Side-chain choices in a nanobody against ApaG

The starting design is a nanobody (VHH) modelled against the β-strands of ApaG, a Co2+/Mg2+ efflux protein from Myroides. All structures and binding effects here are computed, not measured, and may be mistaken.

Target: MITKVTKGVKISVKTNYEGSFYRKNKLSYAFTYEITIENNSDRMIQIDSRFWKIFDVSKGYEYIEGDGIVGKQPILLPNDVHSYQSGCVLSSAMGSMEGNYLVEDLIDKEQFKVVIPRFQLIAPFSMN

Starting nanobody: EVQLVESGGGLVQPGGSLRLSCAASGFTTPPDYMSWVRQAPGKGLEWVATIGRDGSNKDYVDSVKGRFTISRDNAKKSLYLQMNSLRAEDTAVYYCAAKYFDDESSILFNEYRGQGTLVTVSS

Numbering is sequential along each chain, not an antibody scheme. The binder's CDR3 runs beside target residues S86 to V89, making backbone hydrogen bonds, while CDR1, CDR2 and framework residue W47 meet the target's Y17 to Y22 stretch. Each round edits the parent, the best design so far, and is compared with it. Edited residues always belong to the binder.

1. K99 forms a salt bridge with target E18, and F101 rests against target F21, R23 and V89. What does K99H+F101N do in CDR3? It ranks far lower than the parent, with no reliable binding pose. Losing the charge pair, the aromatic packing or both could be responsible.

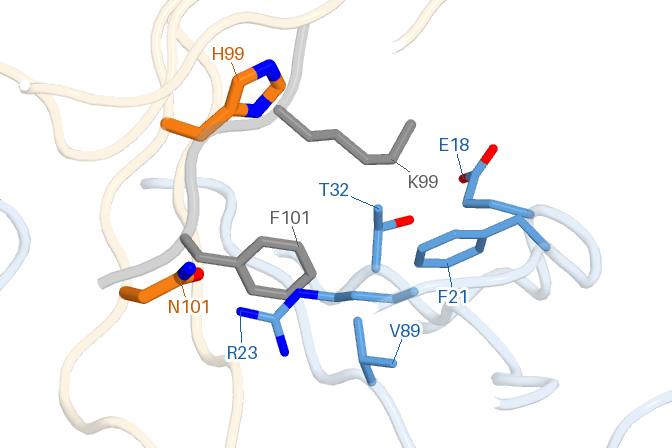
K99H+F101N near target E18, F21, R23 and V89, with old side chains gray, new ones orange and target residues blue. Dashes in these pictures mark polar contacts in a single prediction; the text follows the consensus of the predictions, so the two can differ.

2. In CDR3, L108 contacts target I64 and C88, while F109 covers target A30, T32 and G87 to V89. How does L108F+F109S fare? The pair is predicted to weaken binding greatly, and its placement is uncertain. Serine probably leaves the ring's broad footprint unfilled, though either edit could contribute.

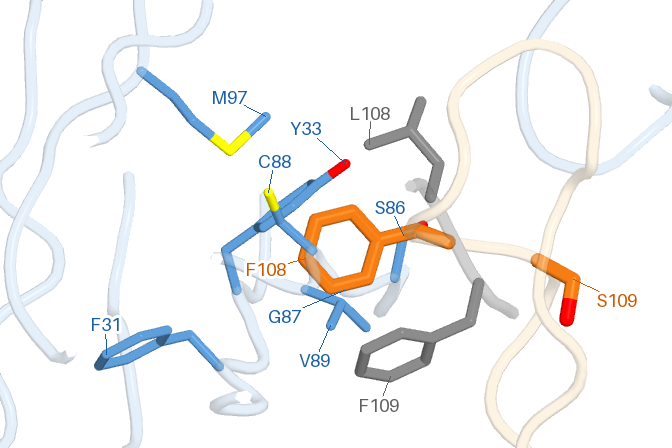
L108F+F109S laid onto the parent's pose, beside target S86 to V89.

3. What if F101D alone replaces the ring lying against target F21, R23 and V89? The edit is predicted to be strongly deleterious. No dependable pose emerges. Aspartate might pair with the arginine, but a charge likely suits the two hydrophobic neighbors poorly.

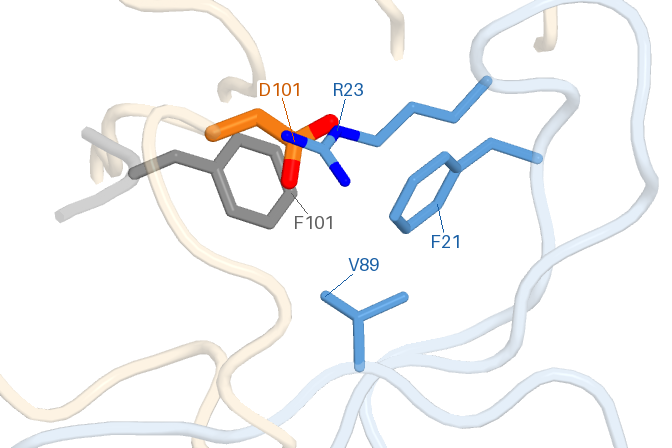
F101D overlaid on the parent's pose, with target F21, R23 and V89.

4. T50 in CDR2 hydrogen-bonds to the backbone of target E18, and L108 meets target I64 and C88. What follows from T50W+L108H? The variant ranks much lower and cannot be placed reliably. Tryptophan may crowd a close polar contact, and histidine may be too polar for leucine's site.

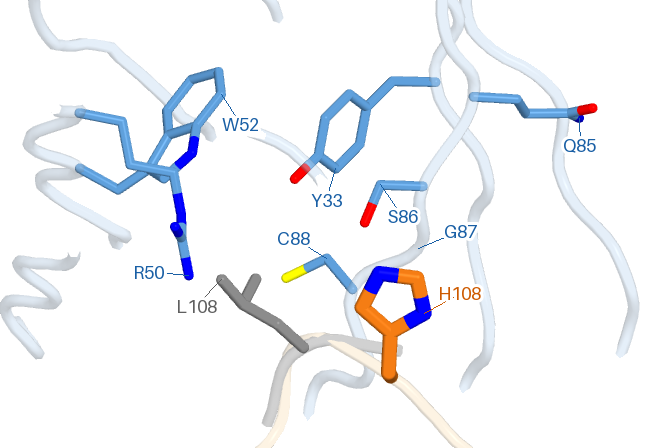
L108H near target R50, W52 and C88.

5. S105 in CDR3 only grazes target I64. How does the larger, hydrophobic side chain of S105I compare? It is predicted to impair binding. Its contacts are unresolved, but a branched residue may fit this part of the loop less easily than serine.

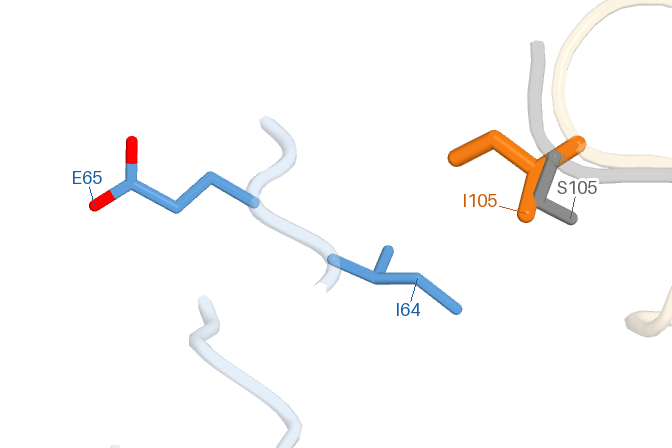
S105I beside target I64 and E65.

6. What happens when F101G removes the side chain that touches target F21, R23 and V89? The design ranks far lower. It has no trustworthy pose, plausibly because glycine both gives up the packing and loosens CDR3.

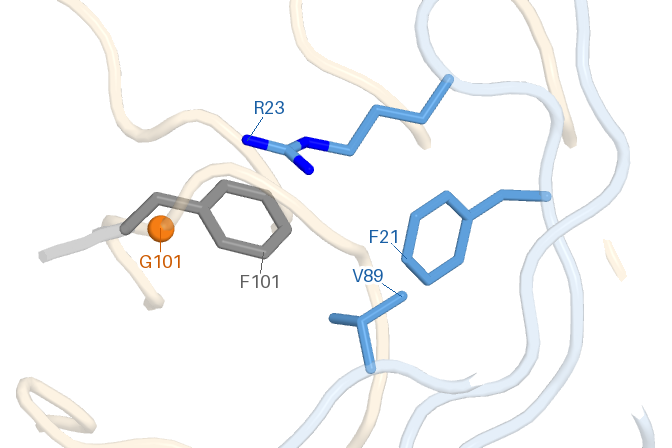
F101G set on the parent's pose, with target F21, R23 and V89.

7. L108 sits against target I64 and C88, and nearby N110 brushes target V70 and S86. What is the effect of L108Q+N110F? Together they are predicted to weaken binding. The new interface is uncertain, and the added ring may fail to make up for a lost hydrophobic contact.

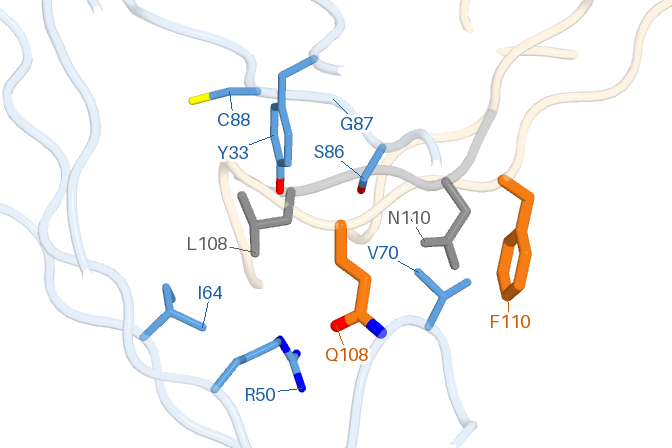
L108Q+N110F among target I64, V70, S86 and C88.

8. I107 in CDR3 leans on target E62 and I64 and shares a backbone hydrogen bond with target V89, which F101 also touches. Where does F101G+I107S rank? Far lower, and without a settled pose. Since F101G alone does similarly, this says little about I107S.

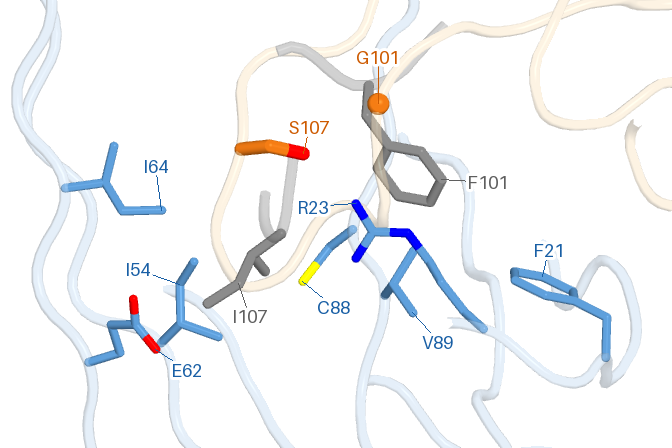
F101G+I107S laid onto the parent's pose, near target F21, E62, I64 and V89.

9. S35 in CDR1 makes only marginal contact with target E18. What does S35Y bring? It is predicted to impair binding severely. No clear arrangement emerges, though tyrosine may simply need more room than this position offers.

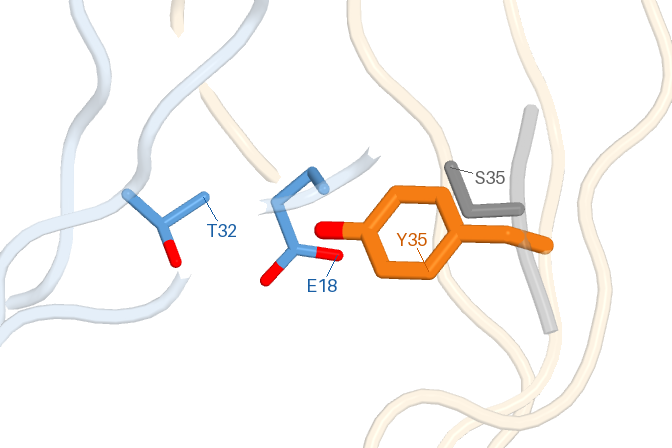
S35Y with target E18 and T32.

10. S35Q+F101W enlarges both the serine near target E18 and the ring against target F21, R23 and V89. How does it compare? It ranks much lower, with its placement unresolved. Crowding at either site is plausible, but the two effects cannot be separated.

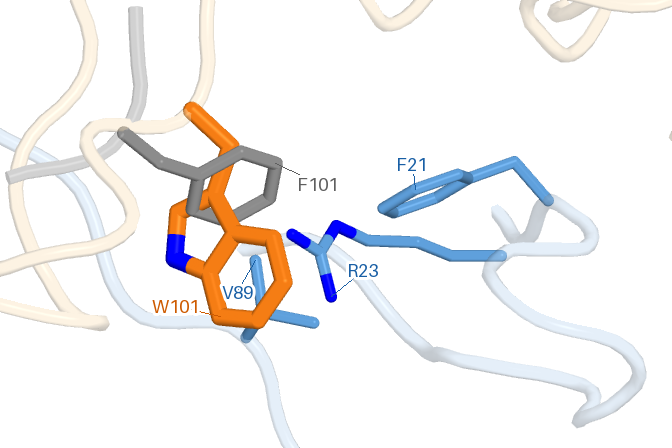
F101W beside target F21, R23 and V89.

11. E104 in CDR3 has no consistent target contact. Does E104W change anything? It is predicted to be deleterious. The variant lacks a reliable pose, and the contacts do not explain the decline.

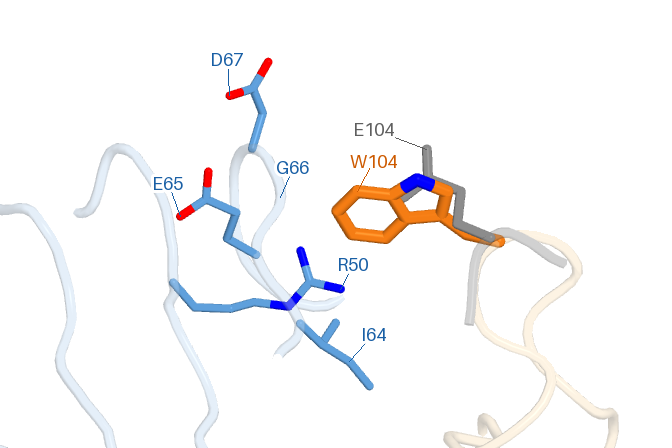
E104W near target R50 and I64 to D67.

12. F101S offers target F21, R23 and V89 a small hydroxyl group in place of a ring. With what result? The edit is predicted to weaken binding sharply, leaving no well-defined complex. As with aspartate and glycine, lost nonpolar surface is the likely cause.

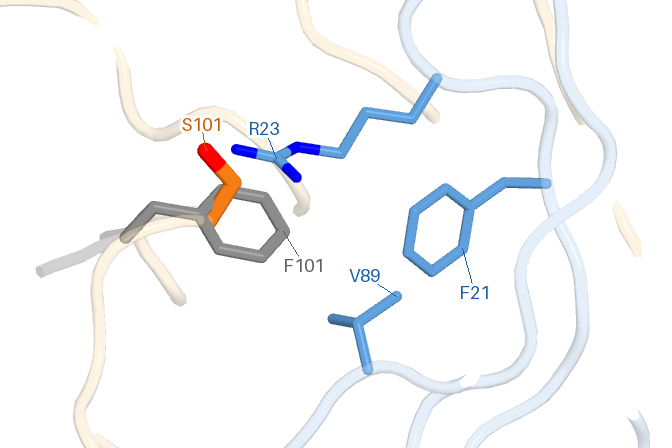
F101S overlaid on the parent's pose, with target F21, R23 and V89.

13. What does I107S do alone, shortening the side chain against target E62 and I64? It is predicted to be about neutral, and the parent is retained. Serine hydrogen-bonds to target E62 and keeps the backbone bond to target V89, while the backbones of binder D103 and E104 gain hydrogen bonds to target R23. These polar contacts may offset the lost packing.

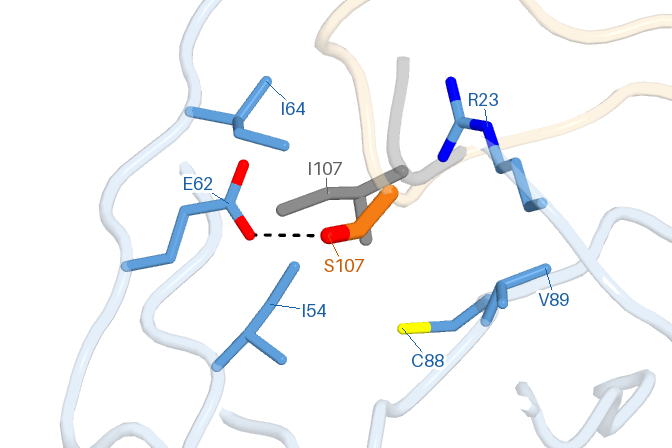
I107S among target R23, E62, I64 and V89.

14. L108F+F109L swaps the leucine touching target I64 and C88 with the phenylalanine over target A30, T32 and G87 to V89. Does their order matter? The swap ranks far lower and gives no dependable pose. Both residues remain hydrophobic, so shape probably matters at one or both sites.

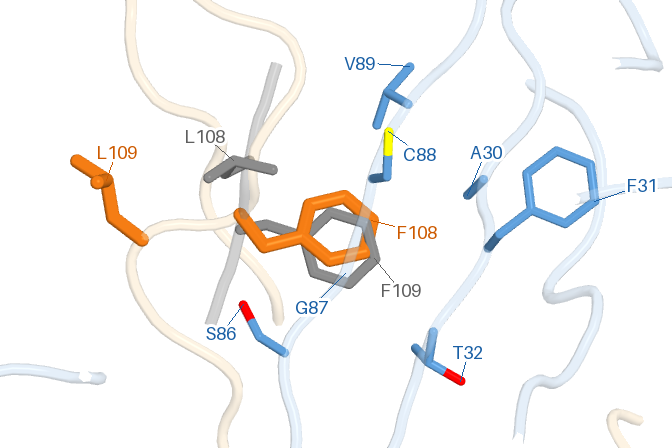
L108F+F109L beside target A30, T32, C88 and V89.

15. Y33 in CDR1 lies against target F21 and hydrogen-bonds to the backbone of target Y22. What comes of removing its hydroxyl with Y33F? The edit is predicted to improve binding, and this variant becomes the parent. The hydrogen bond goes, but the ring keeps target F21 and adds target A30 and V89. Without the hydroxyl, it probably settles more easily into this nonpolar patch.

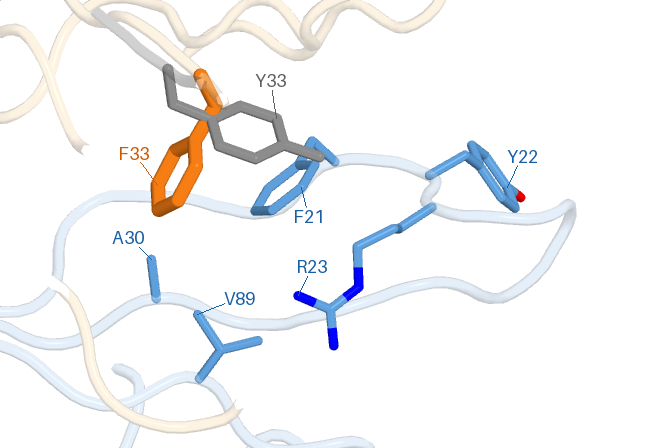
Y33F with target F21, Y22, A30 and V89.

16. In the new parent, S105 rests against target I64. How does S105F fare? It ranks much lower, and its contacts cannot be assigned with confidence. Taken with S105I, this suggests that the position accommodates hydrophobic bulk poorly.

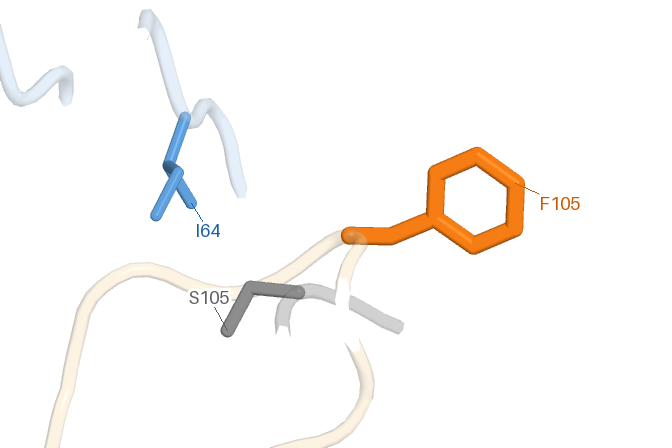
S105F set on the parent's pose, beside target I64.

17. R53 in CDR2 makes no lasting target contact, while E111 in CDR3 lies near the like-charged target E18. What does R53V+E111D do? The pair is predicted to strengthen binding greatly and is carried forward. V53 has no steady contact either, and D111, still near target E18, now fits against target Q85 and S86. Binder N57 gains contact with target F21, while binder F33 loses target V89. The shorter acid may fit better, or valine may shift CDR2, but neither edit can be credited alone.

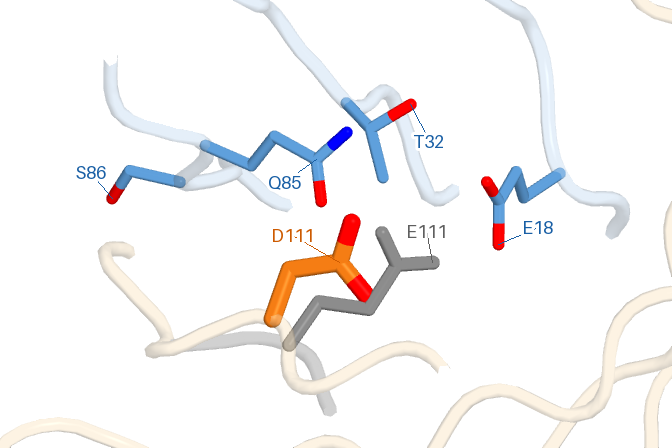
E111D among target E18, T32, Q85 and S86.

The best design overall carries Y33F+R53V+E111D and ranks far higher than the start, with a confidently predicted interface.

Its sequence: EVQLVESGGGLVQPGGSLRLSCAASGFTTPPDFMSWVRQAPGKGLEWVATIGVDGSNKDYVDSVKGRFTISRDNAKKSLYLQMNSLRAEDTAVYYCAAKYFDDESSILFNDYRGQGTLVTVSS

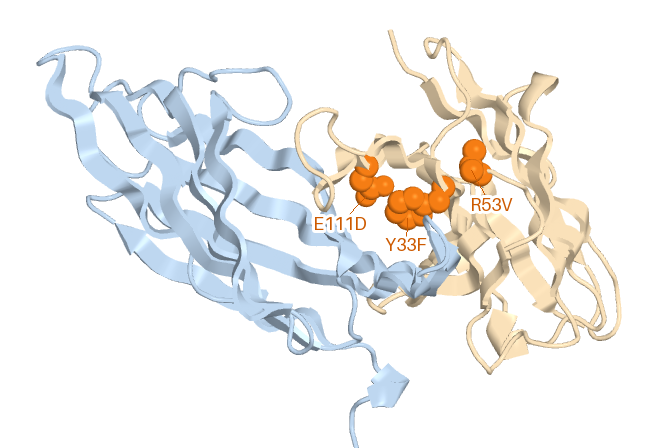
The whole final complex, with the target pale blue, the binder pale orange and side chains that differ from the start as orange spheres.

Against ApaG, the predictions favor phenylalanines at binder positions 33, 101 and 109, covering the patch around target F21, A30 and V89. The evidence is firmest at 101, where every single replacement tried ranks far lower. Binder L108 and F109 also appear worth keeping, though they are edited only in pairs. Binder positions 107 and 109 hold the target strand through backbone hydrogen bonds, and 107 accepts either isoleucine or serine.

Around this core, the favored design meets target E18 with salt bridges from K99 and R113 and hydrogen bonds from S35, W47 and T50. Binder N57 and D59 hydrogen-bond along the same strand, and binder D102 pairs with target R50, although most of these polar contacts are not tested individually. The predictions favor V53 and D111 together in the binder. They disfavor small or polar residues at 101 and added bulk at 35, 104 or 105, where sparse contact need not mean spare room.